# Designing a minibinder against a DUF177 protein

How can a small helical binder cover exposed hydrophobic side chains when charged groups lie all around them? This site on a bacterial DUF177 domain-containing protein mixes leucine, isoleucine and valine with many acidic residues, whose carboxylates are costly to pull out of water.

Target sequence: MAEASAKALLALDDLAEGHNDVTVELSAEELELEDEFFVFRSMVTAAVAVRRSMDNFNLDGVVRCQISGDCYRCLKPAQQDVEARFRLLVQRRQASPEELESAEEDGYIEIVDPGMRQLDLREYIREAVILDLPVRIPTPDTEGRCPQCGEDLAGEVASGEEKAVDPRWAALGKIEFSQTEEST

Starting binder, 64 residues: SAEHRRMLIESLELIEGVPGVARLRDKVEEHLRAVDAGGVVSAFQVEDRLEMARKRRRAADRAQ

This is the structural model for those sequences.
């Protein structure tokens, strides 16, 4: 907390009305980022655009870092970029339900104490990275191959996990069509 | 593992009806597909997904 406080703590009263650009750079250790399969290879850099209107702060952050892990096909180390995004609306005032009704996008609304002077960005940066971590690396290229070793990634997963019976695929297909709101 | 599957399902139940969780839902469903396919998933990621779901549920309950 203390050694990261100046960089990870956004001093709300120091922000100008209108647009502000803030850059935060933290280690994975400062963000308590840890994974069994992936190693964080770079600093975690967040570029945060803050639009201030009085006690309202609209934050739009882009978080970047690099991870490495074993290629799930060839088991050699592979690297992958993480580019994550978070959006946050912060209000310094007592709770107001009207603000909650107007924020329907992929974002958070934080109603904070009217006397809050500093906002700790570490939690939002950490969560953004965690949400963007892949289940496996590397992400296949457009041809379904490993960009590092060139091997076909998609074919092996299908043959190894399927058990040669079709009924399970039909059930999974139904689950994928159950009313997701991302792409109608 | 069955325990990881249960935790991922719990995560989906916690974020049902919660606004702003589309990415979290997507990632939990991706993990479930990997577990159902017999793949190995990171226990750290499963635990983090559940913790995030709990935080989002708490925030939604407070807004009510």
């Amino acid at each position: 907390m203390a050694e990261a406080s100046a960089k990870a703590l956004l001093a709300l009263d120091d922000l100008a009305e209108g647009h502000n650009d803030v850059t935060v750079e933290l280690s994975a250790e400062e963000l308590e980022l840890e994974d069994e399969f992936f190693v964080f290879r770079s600093m975690v850099t967040a570029a945060v655009a803050v639009r201030r209107s009085m006690d309202n702060f609209n934050l739009d952050g882009v978080v970047r870092c690099q991870i490495s892990g074993d290629c799930y096909r060839c088991l050699k180390p592979a690297q992958q970029d993480v580019e994550a995004r978070f959006r946050l609306l912060v209000q310094r005032r007592q709770a107001s339900p009207e603000e909650l009704e107007s924020a329907e996008e992929d974002g958070y609304i934080e109603i904070v104490d009217p006397g809050m002077r500093q906002l700790d960005l570490r939690e939002y940066i950490r969560e953004a990275v965690i949400l963007d971590l892949p289940v496996r690396i590397p992400t296949p290229d457009t041809e379904g191959r490993c960009p590092q070793c060139g091997e076909d990634l998609a074919g092996e997963v299908a043959s190894g996990e399927e058990k040669a019976v079709d009924p399970r695929w039909a059930a999974l297909g139904k689950i994928e069509f159950s009313q997701t709101e991302e792409s109608t | 593992s069955a325990e990881h599957r249960r935790m991922l399902i719990e995560s989906l139940e916690l974020i049902e009806g919660v606004p702003g969780v589309a990415r979290l839902r997507d990632k939990v469903e991706e993990h479930l597909r990997a577990v159902d396919a017999g793949g190995v998933v990171s226990a750290f990621q499963v635990e983090d997904r559940l913790e995030m779901a709990r935080k989002r549920r708490r925030a939604a309950d407070r807004a009510q």

Every structure and binding verdict here comes from calculation, not from experiment. Each variant makes replacements in the binder and is compared with the best design so far, from which it is built.

## Variant 1

Q: How does R23->I/L24->W, in helix 2, affect the design?

A: It is computed to be strongly unfavorable and is dropped. Originally, L24 rests against target L131, while R23 only grazes target D106 and L131. The variant has no reliable pose, so its contacts are unknown. Tryptophan may be too bulky here, but the two effects cannot be separated.

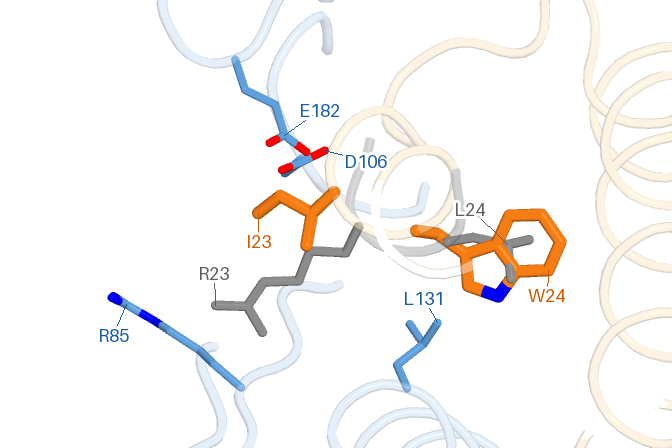
R23->I/L24->W overlaid on the earlier pose near target D106 and L131, with old side chains gray, new ones orange and target residues blue. These views use one predicted model apiece and draw its polar contacts as dashes; only those that persist from model to model count as bonds in the text.

## Variant 2

Q: What follows from F44->H, near the start of helix 3?

A: The calculation favors it, and it is carried forward. Phenylalanine lies against the target's acidic loop at E34, D35 and E36. Histidine keeps those contacts and adds hydrogen bonds to E34 and the E36 backbone, so a polar ring may suit this loop better. The pose also shifts, pairing binder R56 with target E127.

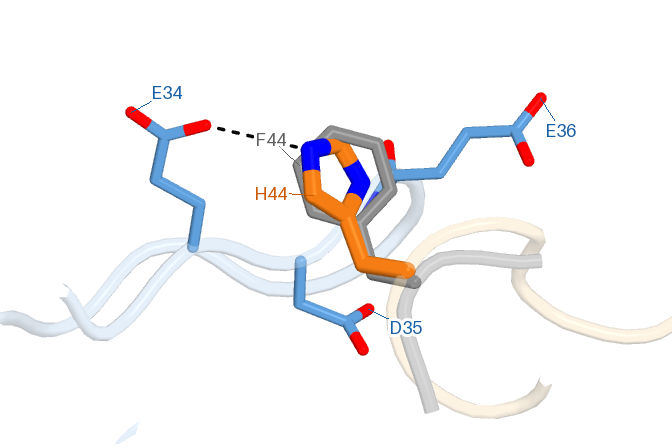
F44->H beside target E34, D35 and E36.

## Variant 3

Q: Where does P19->Y/A63->I rank?

A: Far lower, so neither replacement is kept. Loop residue P19 has no lasting target contact, and A63, at the end of helix 3, just brushes target L100. The variant cannot be placed with confidence, and these sparse contacts do not explain the loss.

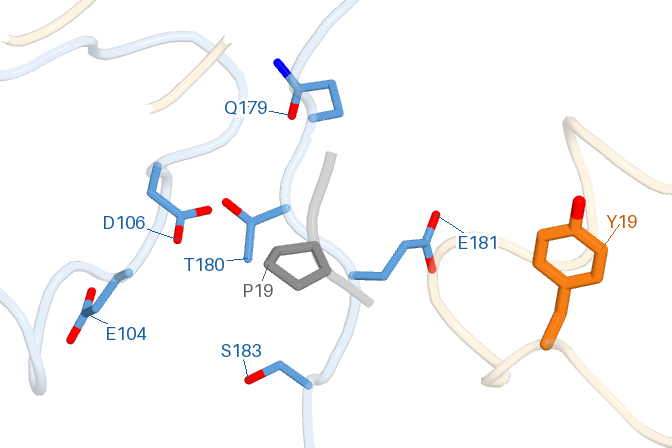
P19->Y overlaid on the earlier pose near target E104 and D106.

## Variant 4

Q: What does the calculation make of V18->I/Q45->L?

A: The pair is predicted to be advantageous, and both are kept. Loop position 18 has no steady target contact before or after. In helix 3, Q45 hydrogen-bonds to target D35 and the P134 backbone; leucine gives up those bonds but stays against target L133. As the pose shifts, binder S42 and R49 gain hydrogen bonds. A better hydrophobic match at 45 is plausible, though not isolated.

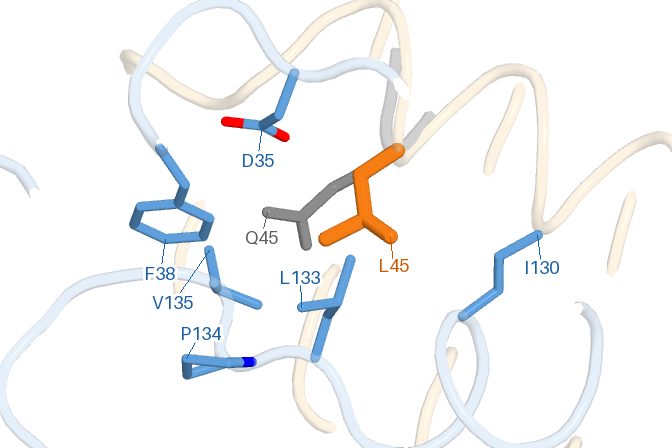
Q45->L among target D35, F38, I130, L133 and P134.

## Variant 5

Q: How does G39->I/H44->K compare?

A: It ranks far higher and becomes the best design so far. In the binder's loop, I39 leans on target R136, which glycine hardly reached. K44 trades histidine's hydrogen bonds with target E34 and E36 for one to the E32 backbone, lying along L33, E34 and D35. A flexible cation probably suits this acidic loop despite nearby target R126, but either replacement could supply the gain.

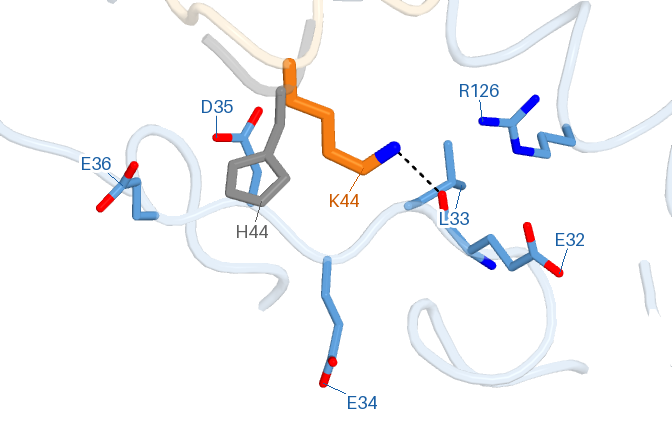
H44->K with target E32 through E36 and R126.

## Variant 6

Q: What happens with K44->L?

A: It is disfavored by the calculation, so lysine stays. Leucine contacts target E34, D35 and E36 but has no amino group to bond with the E32 backbone. New hydrogen bonds to target E36 apparently fail to compensate.

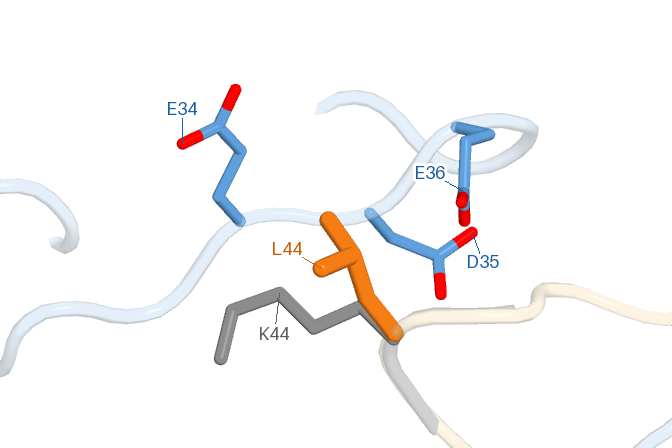
K44->L near target E34, D35 and E36, with the old binder overlaid on the new pose.

## Variant 7

Q: How does K44->R/R49->L, both in helix 3, fare?

A: It is predicted to be tolerated, with no clear gain, and is not adopted. R44 hydrogen-bonds to the backbone of target E32 and E34. L49 loses arginine's bonds to the backbone of target I130, L131 and L133, and binder R23 and K27 exchange their salt bridges with target D132 for backbone hydrogen bonds. These gains and losses may cancel.

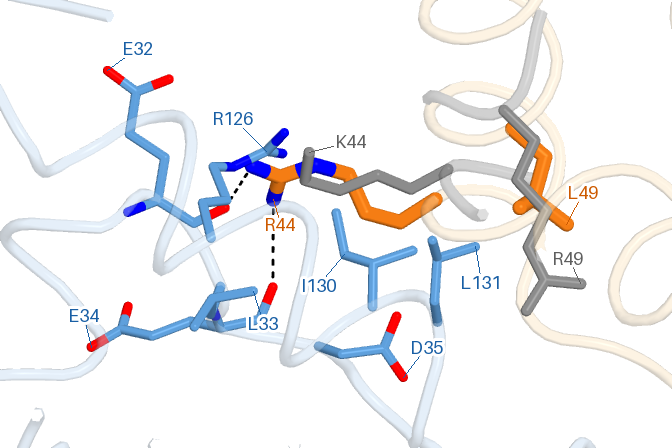
K44->R/R49->L with target E32, E34, R126, I130 and L131.

## Variant 8

Q: What is the effect of H31->I/K44->H?

A: The pair is predicted to be severely damaging and is discarded. Position 31, in helix 2, touches target V135 either way. Histidine at 44 bonds to the backbone of target E36 instead of E32, and binder L45 loses target I130. This fits a preference for lysine, though I31 may share the blame.

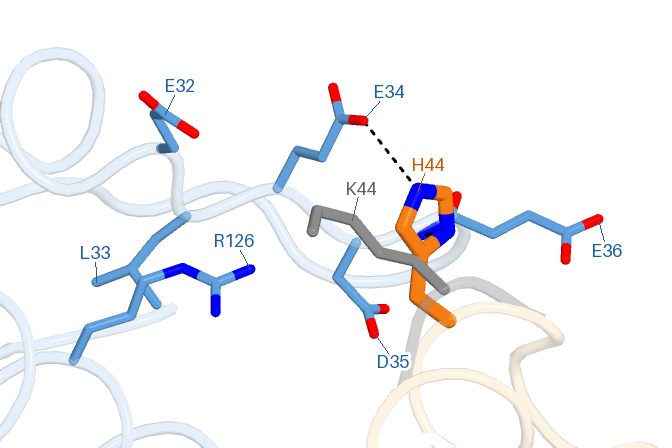
K44->H alongside target E32 through E36 and R126.

## Variant 9

Q: Where does K44->Y leave the design?

A: It ranks far lower, and K44 remains. Tyrosine hydrogen-bonds to target E34 but lacks lysine's contacts with E32 and L33. A rigid, neutral ring seems a poor substitute for lysine here, even when it offers a hydrogen bond.

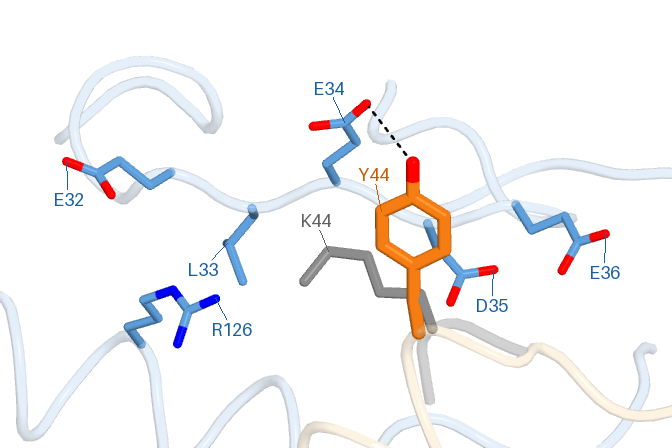
K44->Y against target E32 through E36 and R126.

## Variant 10

Q: What comes of L45->Y?

A: The calculation strongly disfavors it, so leucine is retained. L45 sits against target I130 and L133. Tyrosine keeps L133 but leaves I130, reaching target D35, F38 and the L33 backbone. Covering I130 with a compact hydrophobic group may matter more than those added contacts.

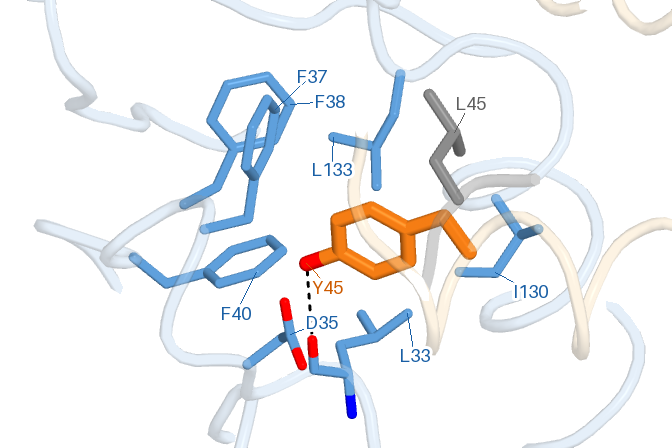
L45->Y among target L33, D35, F38, I130 and L133.

## Variant 11

Q: How does K44->R perform alone?

A: It is computed to be unfavorable and is set aside. Arginine keeps the charge and the bond to the target's E32 backbone, adding one to the E34 backbone, but no longer lies against L33 and E34. Charge alone therefore seems insufficient; lysine's slimmer end may fit better.

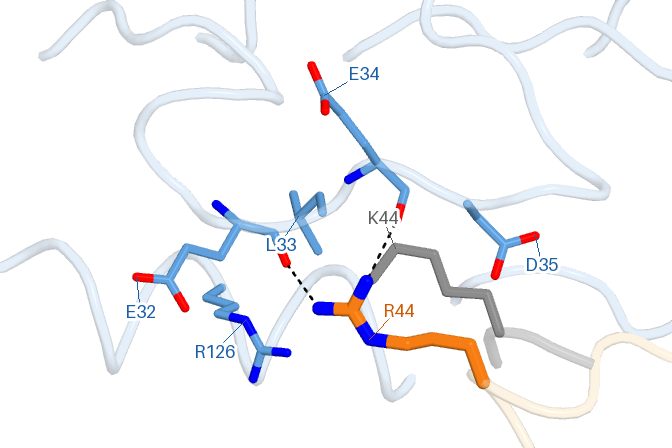
K44->R beside target E32 through D35 and R126.

## Variant 12

Q: What is predicted for R23->Q/K44->R?

A: It ranks far lower, and neither replacement is kept. Q23 touches target L131 in place of arginine's salt bridge to D132, while R44 again bonds to the acidic loop's backbone. Binder K27 also loses its bridge to target D132, and binder L45 leaves target I130. The drop exceeds that for K44->R alone, suggesting that glutamine adds a cost in this setting.

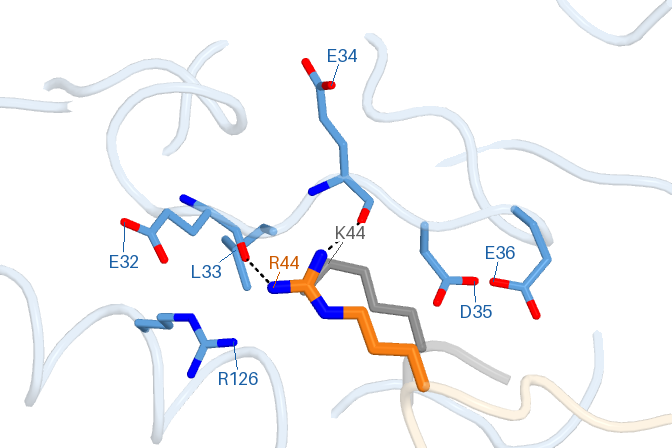
K44->R with target E32 through E36 and R126.

## Variant 13

Q: What does R49->Q do?

A: The ranking is essentially unchanged, and R49 stays. Glutamine only skims target I130, giving up arginine's backbone hydrogen bonds. As in variant 7, the salt bridges to target D132 disappear while binder K27 bonds to the target's L133 backbone, so rearrangement may compensate.

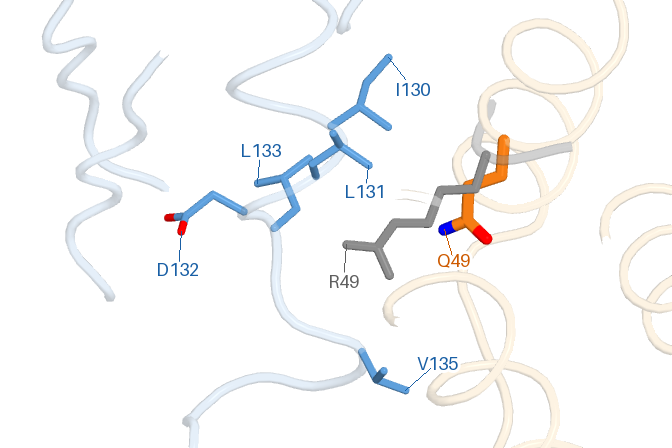
R49->Q near target I130, L131, D132 and L133.

## Variant 14

Q: How is K27->Y, in helix 2, judged?

A: It is predicted to be highly damaging and is rejected. Lysine touches target L131 and pairs with D132. Tyrosine contacts both and bonds to the L131 backbone, where binder R49 loses its own bond. The salt bridge vanishes harmlessly in variants 7 and 13, so the ring's bulk may be the larger problem.

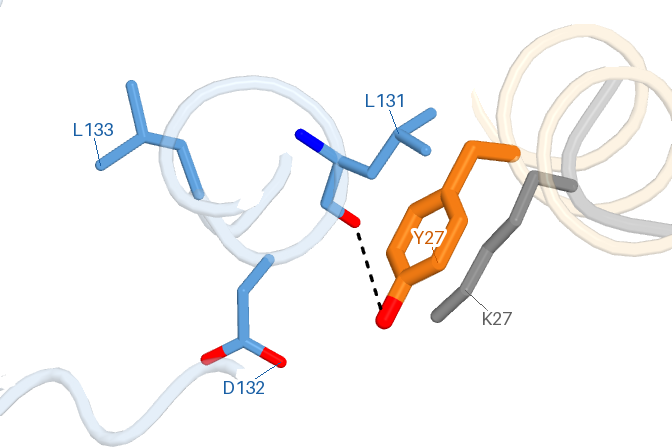
K27->Y beside target L131, D132 and L133.

## Variant 15

Q: What results from R56->H, late in helix 3?

A: It is computed to be about neutral and is not carried forward. Arginine forms a salt bridge with target E127, whereas histidine finds no stable partner. The bridge may be dispensable because binder K55 also pairs with E127.

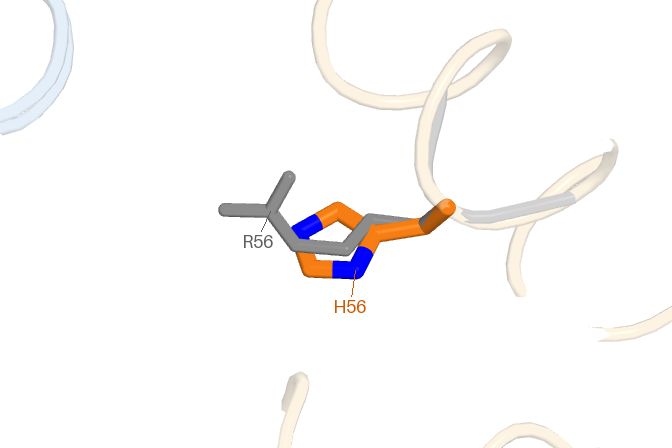
R56->H with the old binder overlaid on the new pose and no target residue near enough to draw.

## Variant 16

Q: Where does A37->I/L45->I stand?

A: It is strongly disfavored by the calculation and is dropped. I37, in helix 2, gains a contact with target V165 that alanine lacks. I45 keeps target L133 but swaps I130 for F38, and binder K44 loses target E32 and L33. Isoleucine's branching near the backbone may fit poorly at 45, though either replacement could shift the pose.

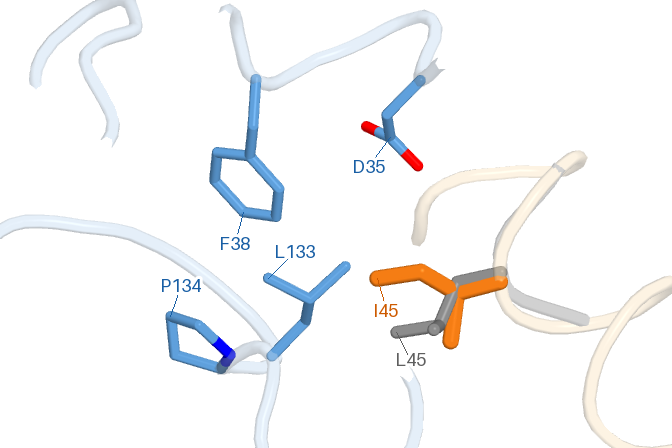
L45->I near target D35, F38, L133 and P134, with the old binder overlaid on the new pose.

## Variant 17

Q: How does the design respond to H4->L/R49->L?

A: The pair is predicted to be tolerated, ranking about level, and is not adopted. Position 4, in helix 1, has no steady target contact in either form. L49 replaces backbone hydrogen bonds with packing against target I130, while binder R23 and K27 again switch from target D132 to backbone partners, perhaps offsetting the loss.

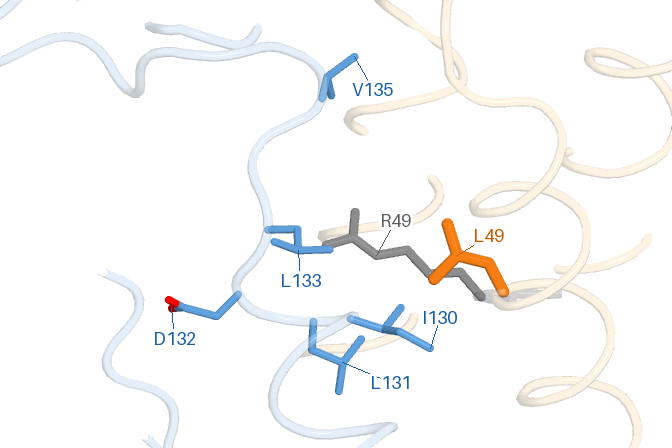
R49->L with target I130, L131, D132 and L133.

## What this target wants from a binder

The best design overall is variant 5, which ranks far above the start and has a confidently predicted interface. Relative to the start, it carries V18->I/G39->I/F44->K/Q45->L.

Final sequence: SAEHRRMLIESLELIEGIPGVARLRDKVEEHLRAVDAGIVVSAKLVEDRLEMARKRRRAADRAQ

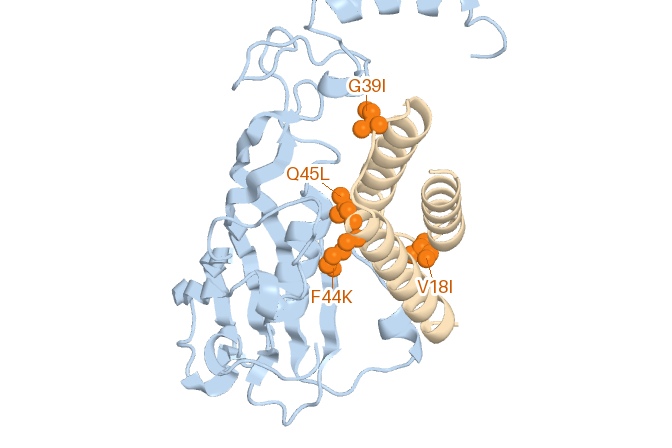
The final complex, with the target pale blue, the binder pale orange and side chains that differ from the start as orange spheres.

The predictions favor lysine at binder position 44, stretched along the target's acidic loop, and leucine at 45, covering target I130 and L133. Binder L24, H31, V41 and M52 extend that cover over target L131 and V135. I39 meets target R136, although its benefit, like that of I18, is never isolated.

Complementary charges surround this core in the model: binder R23 and K27 pair with target D132, binder D48 with target R126, and binder K55 and R56 with target E127. Not every polar contact appears essential, since positions 49 and 56 accept the replacements tried.

The calculation argues against tyrosine at 27, 44 or 45, and less strongly against leucine or arginine at 44. It also disfavors the paired replacements involving positions 19, 23, 24, 31, 37 and 63, where individual blame is less certain. Overall, it favors flexible lysines beside the target's acids and leucine on its hydrophobic patch, with shape apparently mattering alongside charge.